Scientist: The target is a DNA-binding protein from Clostridia, possibly one domain of it.
Target sequence: MNYMKTGNTYILRIDRGEDIVKAVNDFCRLENITLGSLSGLGAVDSAKLGLYSIEKQEYIVNEFEGEYEITSLIGNITTKDSIPYIHMHMTISDITGAVMGGHLSEARVAVTCEIVIRTAEGTIEREPDPVIGINMMVFPESSL
Starting antibody Fv, heavy chain (H:) and light chain (L:), each numbered sequentially: VH: EVQLQQSGTVLARPGTSVKMSCKASGYFYPDDVIHWVKQRPGQGLEWIGSIEAGFRDTNYKQKFKGKAKLTAVTSASTAYMEVNSLTNEDSAVYYCTRGRPYGPPEYWGQGTLVTVSA VL: DIQMTQTTSSLSASLGDRVTIGCRASQDISNDLNWYQQKPDGAVRLLIYYANKLASGVPSRFSGSGSGTHFSLTISNLEQEDIGTYFCHQYYGSVYTFGSGTKLEIK

This is the structural model for those sequences.
Amino acid sequence: MNYMKTGNTYILRIDRGEDIVKAVNDFCRLENITLGSLSGLGAVDSAKLGLYSIEKQEYIVNEFEGEYEITSLIGNITTKDSIPYIHMHMTISDITGAVMGGHLSEARVAVTCEIVIRTAEGTIEREPDPVIGINMMVFPESSL
Amino acid sequence: EVQLQQSGTVLARPGTSVKMSCKASGYFYPDDVIHWVKQRPGQGLEWIGSIEAGFRDTNYKQKFKGKAKLTAVTSASTAYMEVNSLTNEDSAVYYCTRGRPYGPPEYWGQGTLVTVSA
Amino acid sequence: DIQMTQTTSSLSASLGDRVTIGCRASQDISNDLNWYQQKPDGAVRLLIYYANKLASGVPSRFSGSGSGTHFSLTISNLEQEDIGTYFCHQYYGSVYTFGSGTKLEIK
């Protein structure tokens, strides 16, 4: 992986054979990124994408093997227990142009993955929501 | 705030199986990763494997493939490890520990002592 | 599997001392290294993650350094509560491994 910083923006290139989720998590820890957004595109040769089921409190998992274009990669960066928490969704397309997507669990870069991270100052912590069953953003009170 | 409560001490005979539990006292997430760690008396820590609860992806150290089986029930905030074909070398304290994907195991349970004797 | 080597198995030091515990990886693991403390009663605590990041609630007298293959944990101003065994741990690969541990005793 290689990168450049300019202002509040990071430009990343994740290389063939690397996992996108691991690379972004490692990078956010390296640069101490605690609040921001990301977007990206590229190609993968494997991916695990999920749809969260509130009823089952688990993901319905779709696994993909083969060559796919990343047509969108979107995420945000917050914290949980003061450690960067990266939340990403991805859409991919196959050789026919059919598009599939979901919550990103893992994906291996086939060619390249190019990501822009835009940072902001401050923090937003995540905490469990016992009803929905996911880590939810917690906002400071308005008087803060 | 987050506590992991492990099942109690087990006395087992060789050749049998044991299934132990690890329950989060708060809430147990689909994207939580539960790791299991073995420690024999007077020895160091040995990673057994992990399970990502919501995706139910498991990963094992090679020597524990087929020996240990990891499962999780997210709605019950509980992870399980079953160790089969017990021998004296399986006598150990077994820890569960909780982290996020690609993050450090952060919260540790108190351990479950397993003693295998004839 | 990635082997983690802690060549010092035990260490004895005085209150107020500065101690350094080393850890070596069998391959480049970038910064994917944690430090854990195990108390004499068996309780395990995360001290340092990502080679040099202090875990929540851990005193600032603990610090981590290194990258790639060579890592160290430094405890400044040693206190009685620091008795225990210190393990390095890698999470670079799909299979995680611990070092053999360094037992710290206070004279």
The structures are computed, and so is every effect on binding, judged from how a structure prediction model scores the interface; nothing here is measured. The first mutant combines H:D31F in CDR-H1, H:D57S in CDR-H2 and H:Y102F in CDR-H3. How does it compare with the starting design, our first baseline?

Colleague: It is expected to be a much weaker binder, so the baseline stays. In the baseline, H:Asp31 hydrogen-bonds to target Tyr85 and Asn135, and H:Asp57 forms a salt bridge with target Lys48, though it also sits near the acidic Glu63 and Glu106. H:Tyr102 hydrogen-bonds to Asp19, lies against Val21 and Lys22, and uses its backbone to hydrogen-bond Arg29. In the mutant, the model can't place any of the three new residues with confidence. All three mutations remove polar or charged groups, which may be the trouble, but the trial can't say which one matters most.

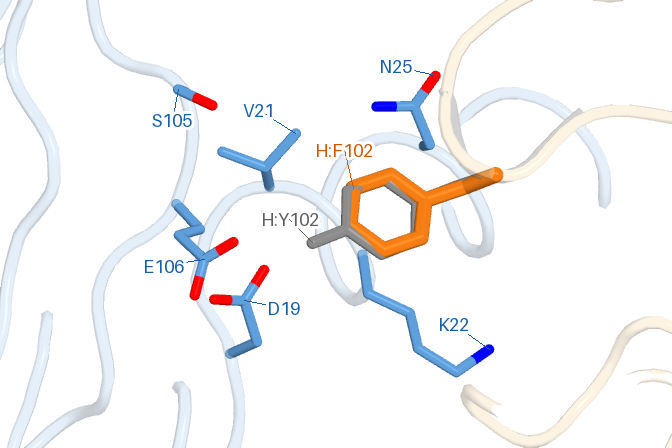
Close-up of H:Y102F, with the old side chain in gray, the new one in orange and target residues, including Asp19, Val21 and Lys22, in blue. Here and below, any dashes link polar atoms that lie close in one sampled model; the discussion ignores those that don't recur across predictions.

Scientist: Next is H:E106Q, near the end of CDR-H3. What does losing that charge do?

Colleague: Predicted affinity is essentially unchanged, and the mutation isn't carried forward. H:Glu106 sits close to target Asp81, and two negative charges should repel. Glutamine removes the charge but makes only slight contact with Asp81 and Ile83. The relief is probably too small to matter, or is offset by something the contacts don't show.

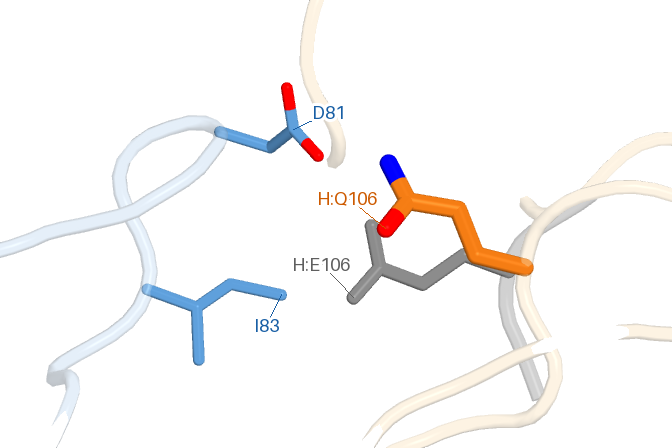
Close-up of H:E106Q with target Asp81 and Ile83.

Scientist: Staying in CDR-H3, what about H:R100Q?

Colleague: Predicted binding is stronger, so Gln100 joins the baseline. That is surprising from the contacts alone. H:Arg100 hydrogen-bonds to the backbone of target Lys80 and lies against Lys80, Ile83 and Tyr85, while the glutamine keeps only Tyr85. A likely reason is charge: arginine and Lys80 are both positive, and neutral glutamine avoids that repulsion.

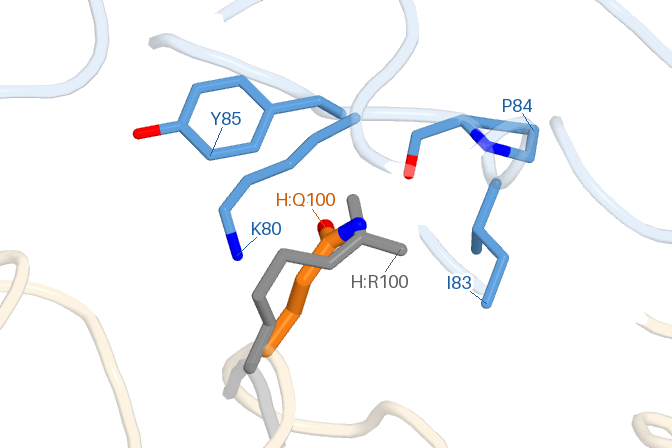
Close-up of H:R100Q with target Lys80, Ile83, Pro84 and Tyr85.

Scientist: In CDR-H1, H:Y29W swaps one aromatic side chain for a larger one. Does the size count?

Colleague: No real change in affinity is predicted, and the baseline keeps Tyr29. Both residues rest on the same three target residues, Lys80, Pro128 and Asn135. The extra bulk seems to find nothing new to touch.

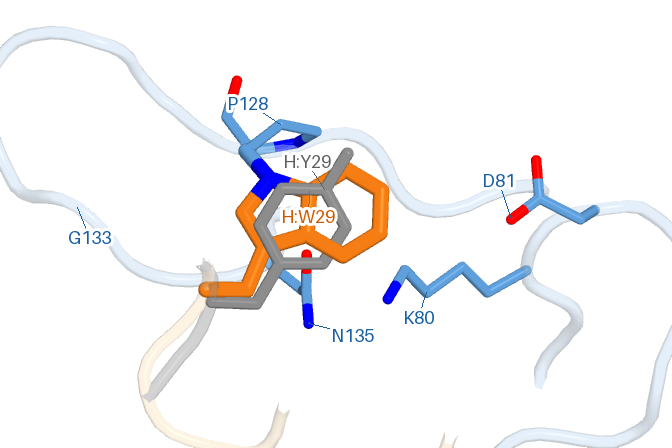
Close-up of H:Y29W with target Lys80, Pro128 and Asn135 among the residues drawn.

Scientist: Now a triple mutant: H:P30R in CDR-H1, H:D57P in CDR-H2 and L:K53L in CDR-L2.

Colleague: Predicted binding is much weaker, and all three mutations are dropped. H:Pro30 nestles against target Tyr52, Tyr59, Gly133 and Ile134. H:Asp57 has its salt bridge to Lys48, and the side chain of L:Lys53 hydrogen-bonds to the backbone of Arg29. None of the replacements gets a reliable position in the model. Leucine can't make the lysine's hydrogen bond and proline can't carry the aspartate's charge, but the blame can't be divided among the three.

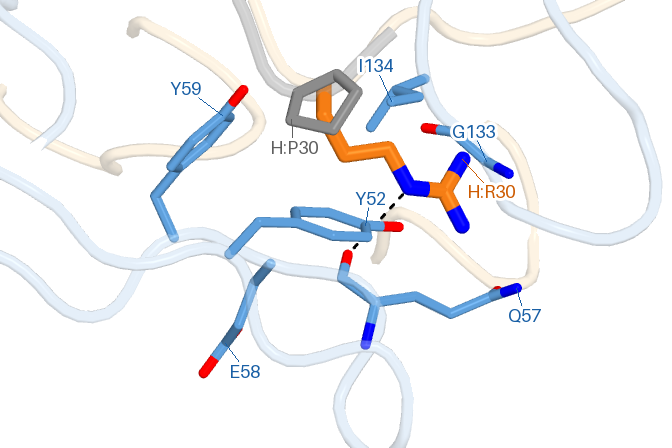
Close-up of H:P30R with target Tyr52, Tyr59, Gly133 and Ile134 among the residues drawn.

Scientist: H:P104T is a single mutation in CDR-H3. How does it fare?

Colleague: It is predicted to diminish binding severely, so Pro104 stays. The proline sits against target Ile83, a greasy partner for a greasy residue. Threonine, which is more polar, leaves Ile83 and only grazes Arg29. Losing that nonpolar contact probably hurts, yet one contact hardly accounts for so large a drop.

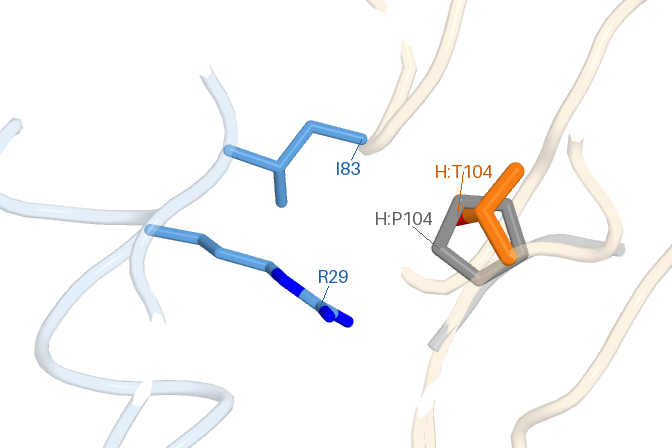
Close-up of H:P104T with target Arg29 and Ile83.

Scientist: And H:D32S, in CDR-H1?

Colleague: Predicted affinity holds level, and the baseline keeps Asp32. The aspartate only brushes target Lys80 and Asn135, and the serine has no lasting contact at all. With so little there to begin with, little is lost.

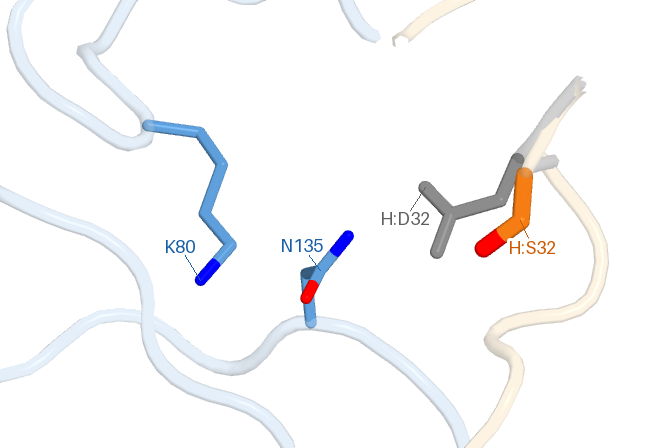
Close-up of H:D32S with target Lys80 and Asn135.

Scientist: The next mutant makes three changes: H:Y29S and H:P30A in CDR-H1, and H:E52R in CDR-H2.

Colleague: It is expected to be a stronger binder, and all three mutations enter the baseline. H:Ser29 gives up Lys80 and Pro128 but hydrogen-bonds to target Asn135 and touches Ile134. H:Ala30 still lies against Tyr52 and Tyr59, and its backbone pairs with that of Gly133. H:Arg52 only skims Ser105, as the glutamate did. Elsewhere, H:Asp57 loses its salt bridge to Lys48. Smaller side chains may let the loop sit closer to the target, but the gain belongs to the set, not to any one mutation.

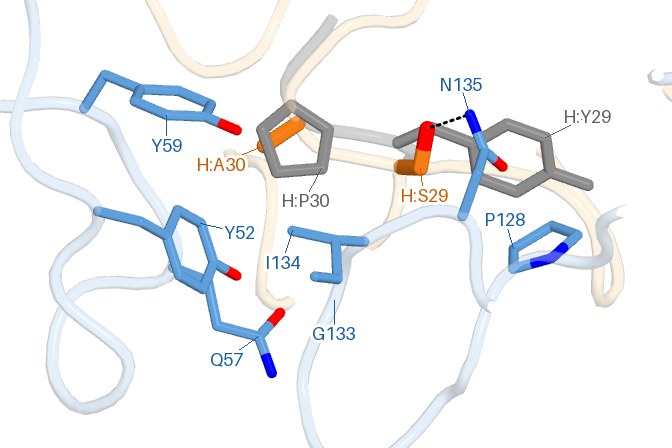
Close-up of H:P30A and H:Y29S with target Tyr52, Tyr59, Gly133, Ile134 and Asn135 among the residues drawn.

Scientist: Back to position 106 with H:E106D, which keeps the charge on a shorter side chain.

Colleague: Predicted binding barely moves, so Glu106 remains. The aspartate is still near target Asp81, with the same unfavorable pairing of charges, and it no longer reaches Ile83. That contact seems to be worth little.

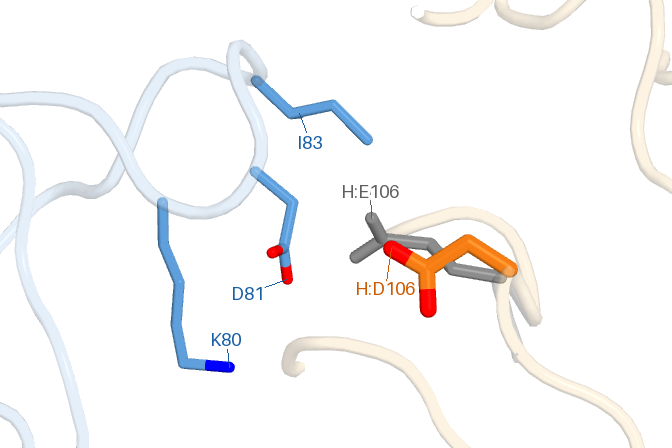
Close-up of H:E106D with target Lys80, Asp81 and Ile83.

Scientist: H:D31E does the reverse in CDR-H1, with the same charge on a longer side chain.

Colleague: Predicted affinity is about the same, and Asp31 is kept. The aspartate hydrogen-bonds to target Tyr85 and Asn135. The glutamate keeps Tyr85, gives up Asn135, and adds hydrogen bonds to Tyr59 and His103. One set of polar contacts appears to replace the other.

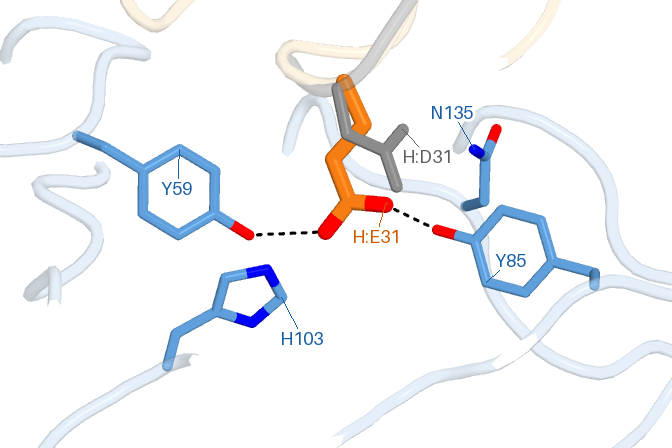
Close-up of H:D31E with target Tyr59, Tyr85, His103 and Asn135.

Scientist: What does H:F28Y do, also in CDR-H1?

Colleague: Nothing noticeable: predicted binding is on a par with the baseline, which stays as it is. The phenylalanine just reaches target Pro128 and the tyrosine just reaches Gly133. The residue sits at the margin of the interface, so a hydroxyl there has little to act on.

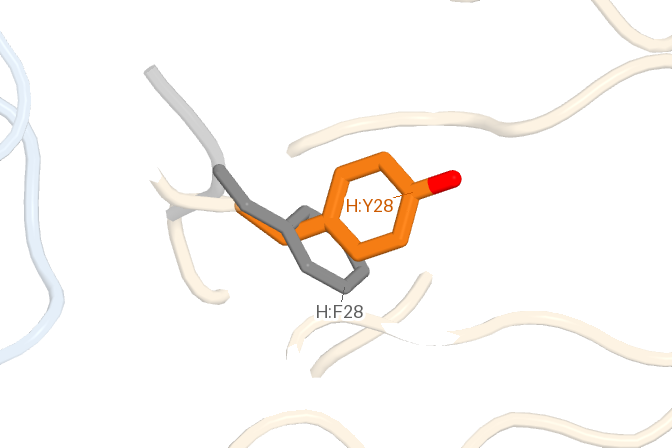
Close-up of H:F28Y, where no target residue is close enough to be drawn.

Scientist: Position 28 again, in company: H:F28W with H:G54N and H:D57N, both in CDR-H2.

Colleague: Predicted affinity decreases, and none of the three is adopted. The contacts say little about why. H:Trp28 only grazes target Gly133, H:Asn54 keeps the backbone pairing with Tyr59 that H:Gly54 had, and position 57 has no steady contact before or after. The one recorded loss is at H:Asp31, which no longer rests against Tyr85. The cause stays open.

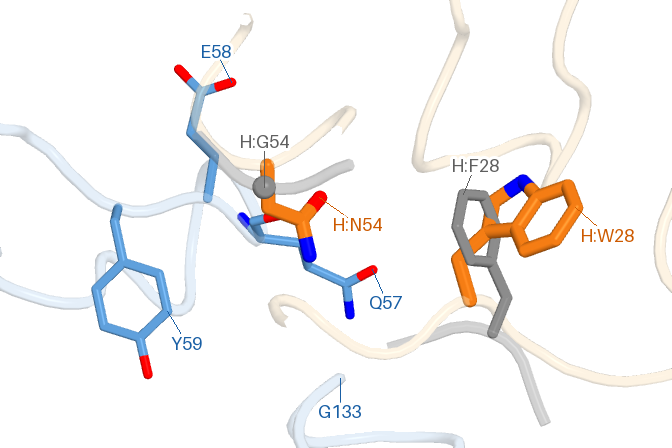
Close-up of H:G54N and H:F28W with target Gln57, Glu58, Tyr59 and Gly133.

Scientist: H:A30L puts a larger greasy side chain where the baseline now has alanine. Does it fill space or crowd it?

Colleague: Crowding looks likelier, since predicted binding is weaker and Ala30 stays. The leucine touches target Tyr52, Gln57 and Gly133 but loses Tyr59. Its neighbor H:Ser29 comes away from Ile134, and H:Thr74 from Gln57. New polar contacts, from H:Arg52 to Ser105 and from H:Asp57 to Lys48, don't make up for it.

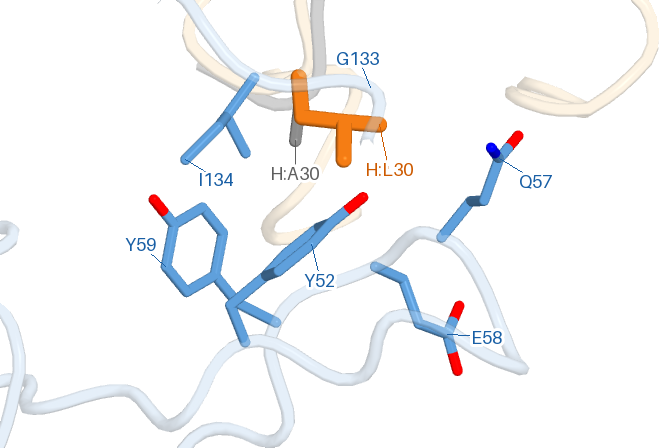
Close-up of H:A30L with target Tyr52, Gln57, Tyr59, Gly133 and Ile134 among the residues drawn.

Scientist: H:Y27F removes a hydroxyl at the start of CDR-H1. Is it missed?

Colleague: Apparently not: predicted affinity is unchanged, and the baseline keeps Tyr27. In this baseline the tyrosine only rests on target Pro128, and the phenylalanine rests on Pro130 instead. An aromatic ring against a proline seems to be enough.

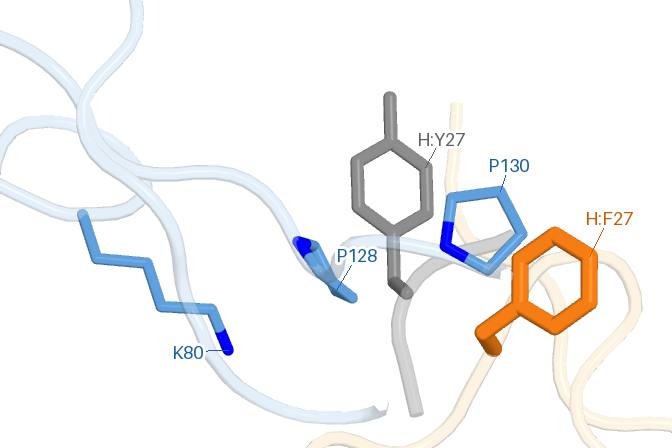
Close-up of H:Y27F with target Lys80, Pro128 and Pro130.

Scientist: H:P101R brings a long, positive side chain into CDR-H3. What happens?

Colleague: It is predicted to boost binding, and Arg101 joins the baseline. The proline merely grazes target Asn25 and Arg29. The arginine forms a salt bridge with Glu106 and hydrogen-bonds to Ser105, both side chain and backbone. H:Arg52 also gains a hydrogen bond to Ser105. Opposite charges meeting at Glu106 are the likeliest reason.

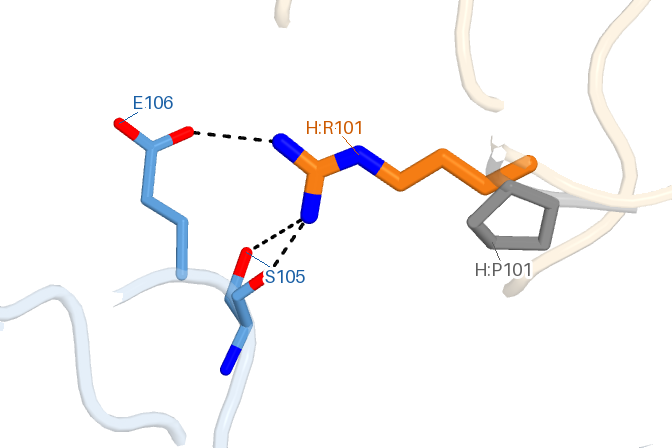
Close-up of H:P101R with target Ser105 and Glu106.

Scientist: One more triple mutant: H:F28L and H:D32R in CDR-H1, with H:Y102A in CDR-H3.

Colleague: Predicted binding is far weaker, and the baseline stands. The model finds no dependable position for any of the new residues. H:Tyr102 still has its hydrogen bond to target Asp19 and its contacts with Val21 and Lys22, and alanine has neither the ring nor the hydroxyl to replace them. H:D32R also puts a positive charge near Lys80. Either could contribute, and the trial doesn't separate them.

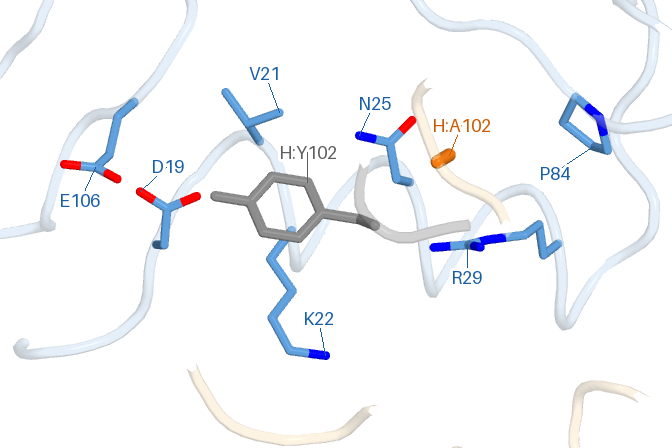
Close-up of H:Y102A with target Asp19, Val21, Lys22 and Arg29 among the residues drawn.

Scientist: So which design comes out on top?

Colleague: The baseline with H:R100Q, H:Y29S, H:P30A, H:E52R and H:P101R. It is predicted to bind far more strongly than the start, with moderate confidence in the modelled interface.
Final design: VH: EVQLQQSGTVLARPGTSVKMSCKASGYFSADDVIHWVKQRPGQGLEWIGSIRAGFRDTNYKQKFKGKAKLTAVTSASTAYMEVNSLTNEDSAVYYCTRGQRYGPPEYWGQGTLVTVSA VL: DIQMTQTTSSLSASLGDRVTIGCRASQDISNDLNWYQQKPDGAVRLLIYYANKLASGVPSRFSGSGSGTHFSLTISNLEQEDIGTYFCHQYYGSVYTFGSGTKLEIK

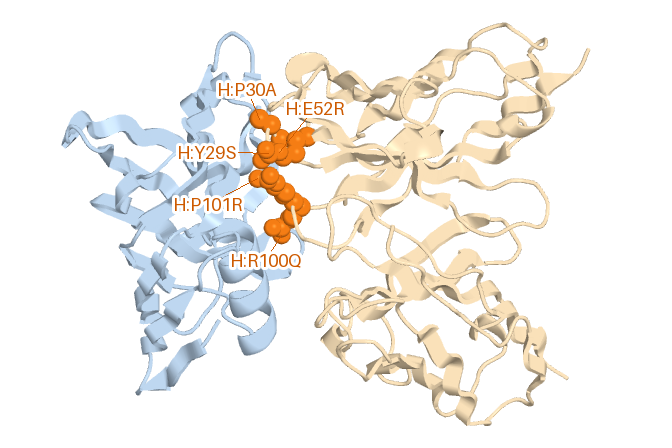
The whole final complex, with the target in pale blue, the binder in pale orange and the side chains that differ from the start as orange spheres.

Scientist: What does this target want from a binder?

Colleague: The predictions favor a CDR-H3 matched to the target's charges. Position 101 wants a positive side chain for Glu106 and Ser105, while position 100, near Lys80, does better with neutral glutamine than with arginine. Position 104 wants proline against Ile83. Tyr102 looks worth keeping, though both of its replacements were tested alongside other mutations.

In CDR-H1, position 30 wants something small: leucine is predicted to weaken binding, and arginine fails in a group. Serine at 29 comes with a gain shared by three mutations. Position 31 accepts either acid, and position 27 either tyrosine or phenylalanine. Single changes at 28, 32 and 106 hardly register.

Some contacts go untested, such as H:Arg56 with Glu58 and L:Asp32 with Lys22, but their paired charges make sense to preserve. What to avoid is bulk at position 30, a polar swap at 104, and positive charge beside Lys80, with the last resting mainly on H:R100Q.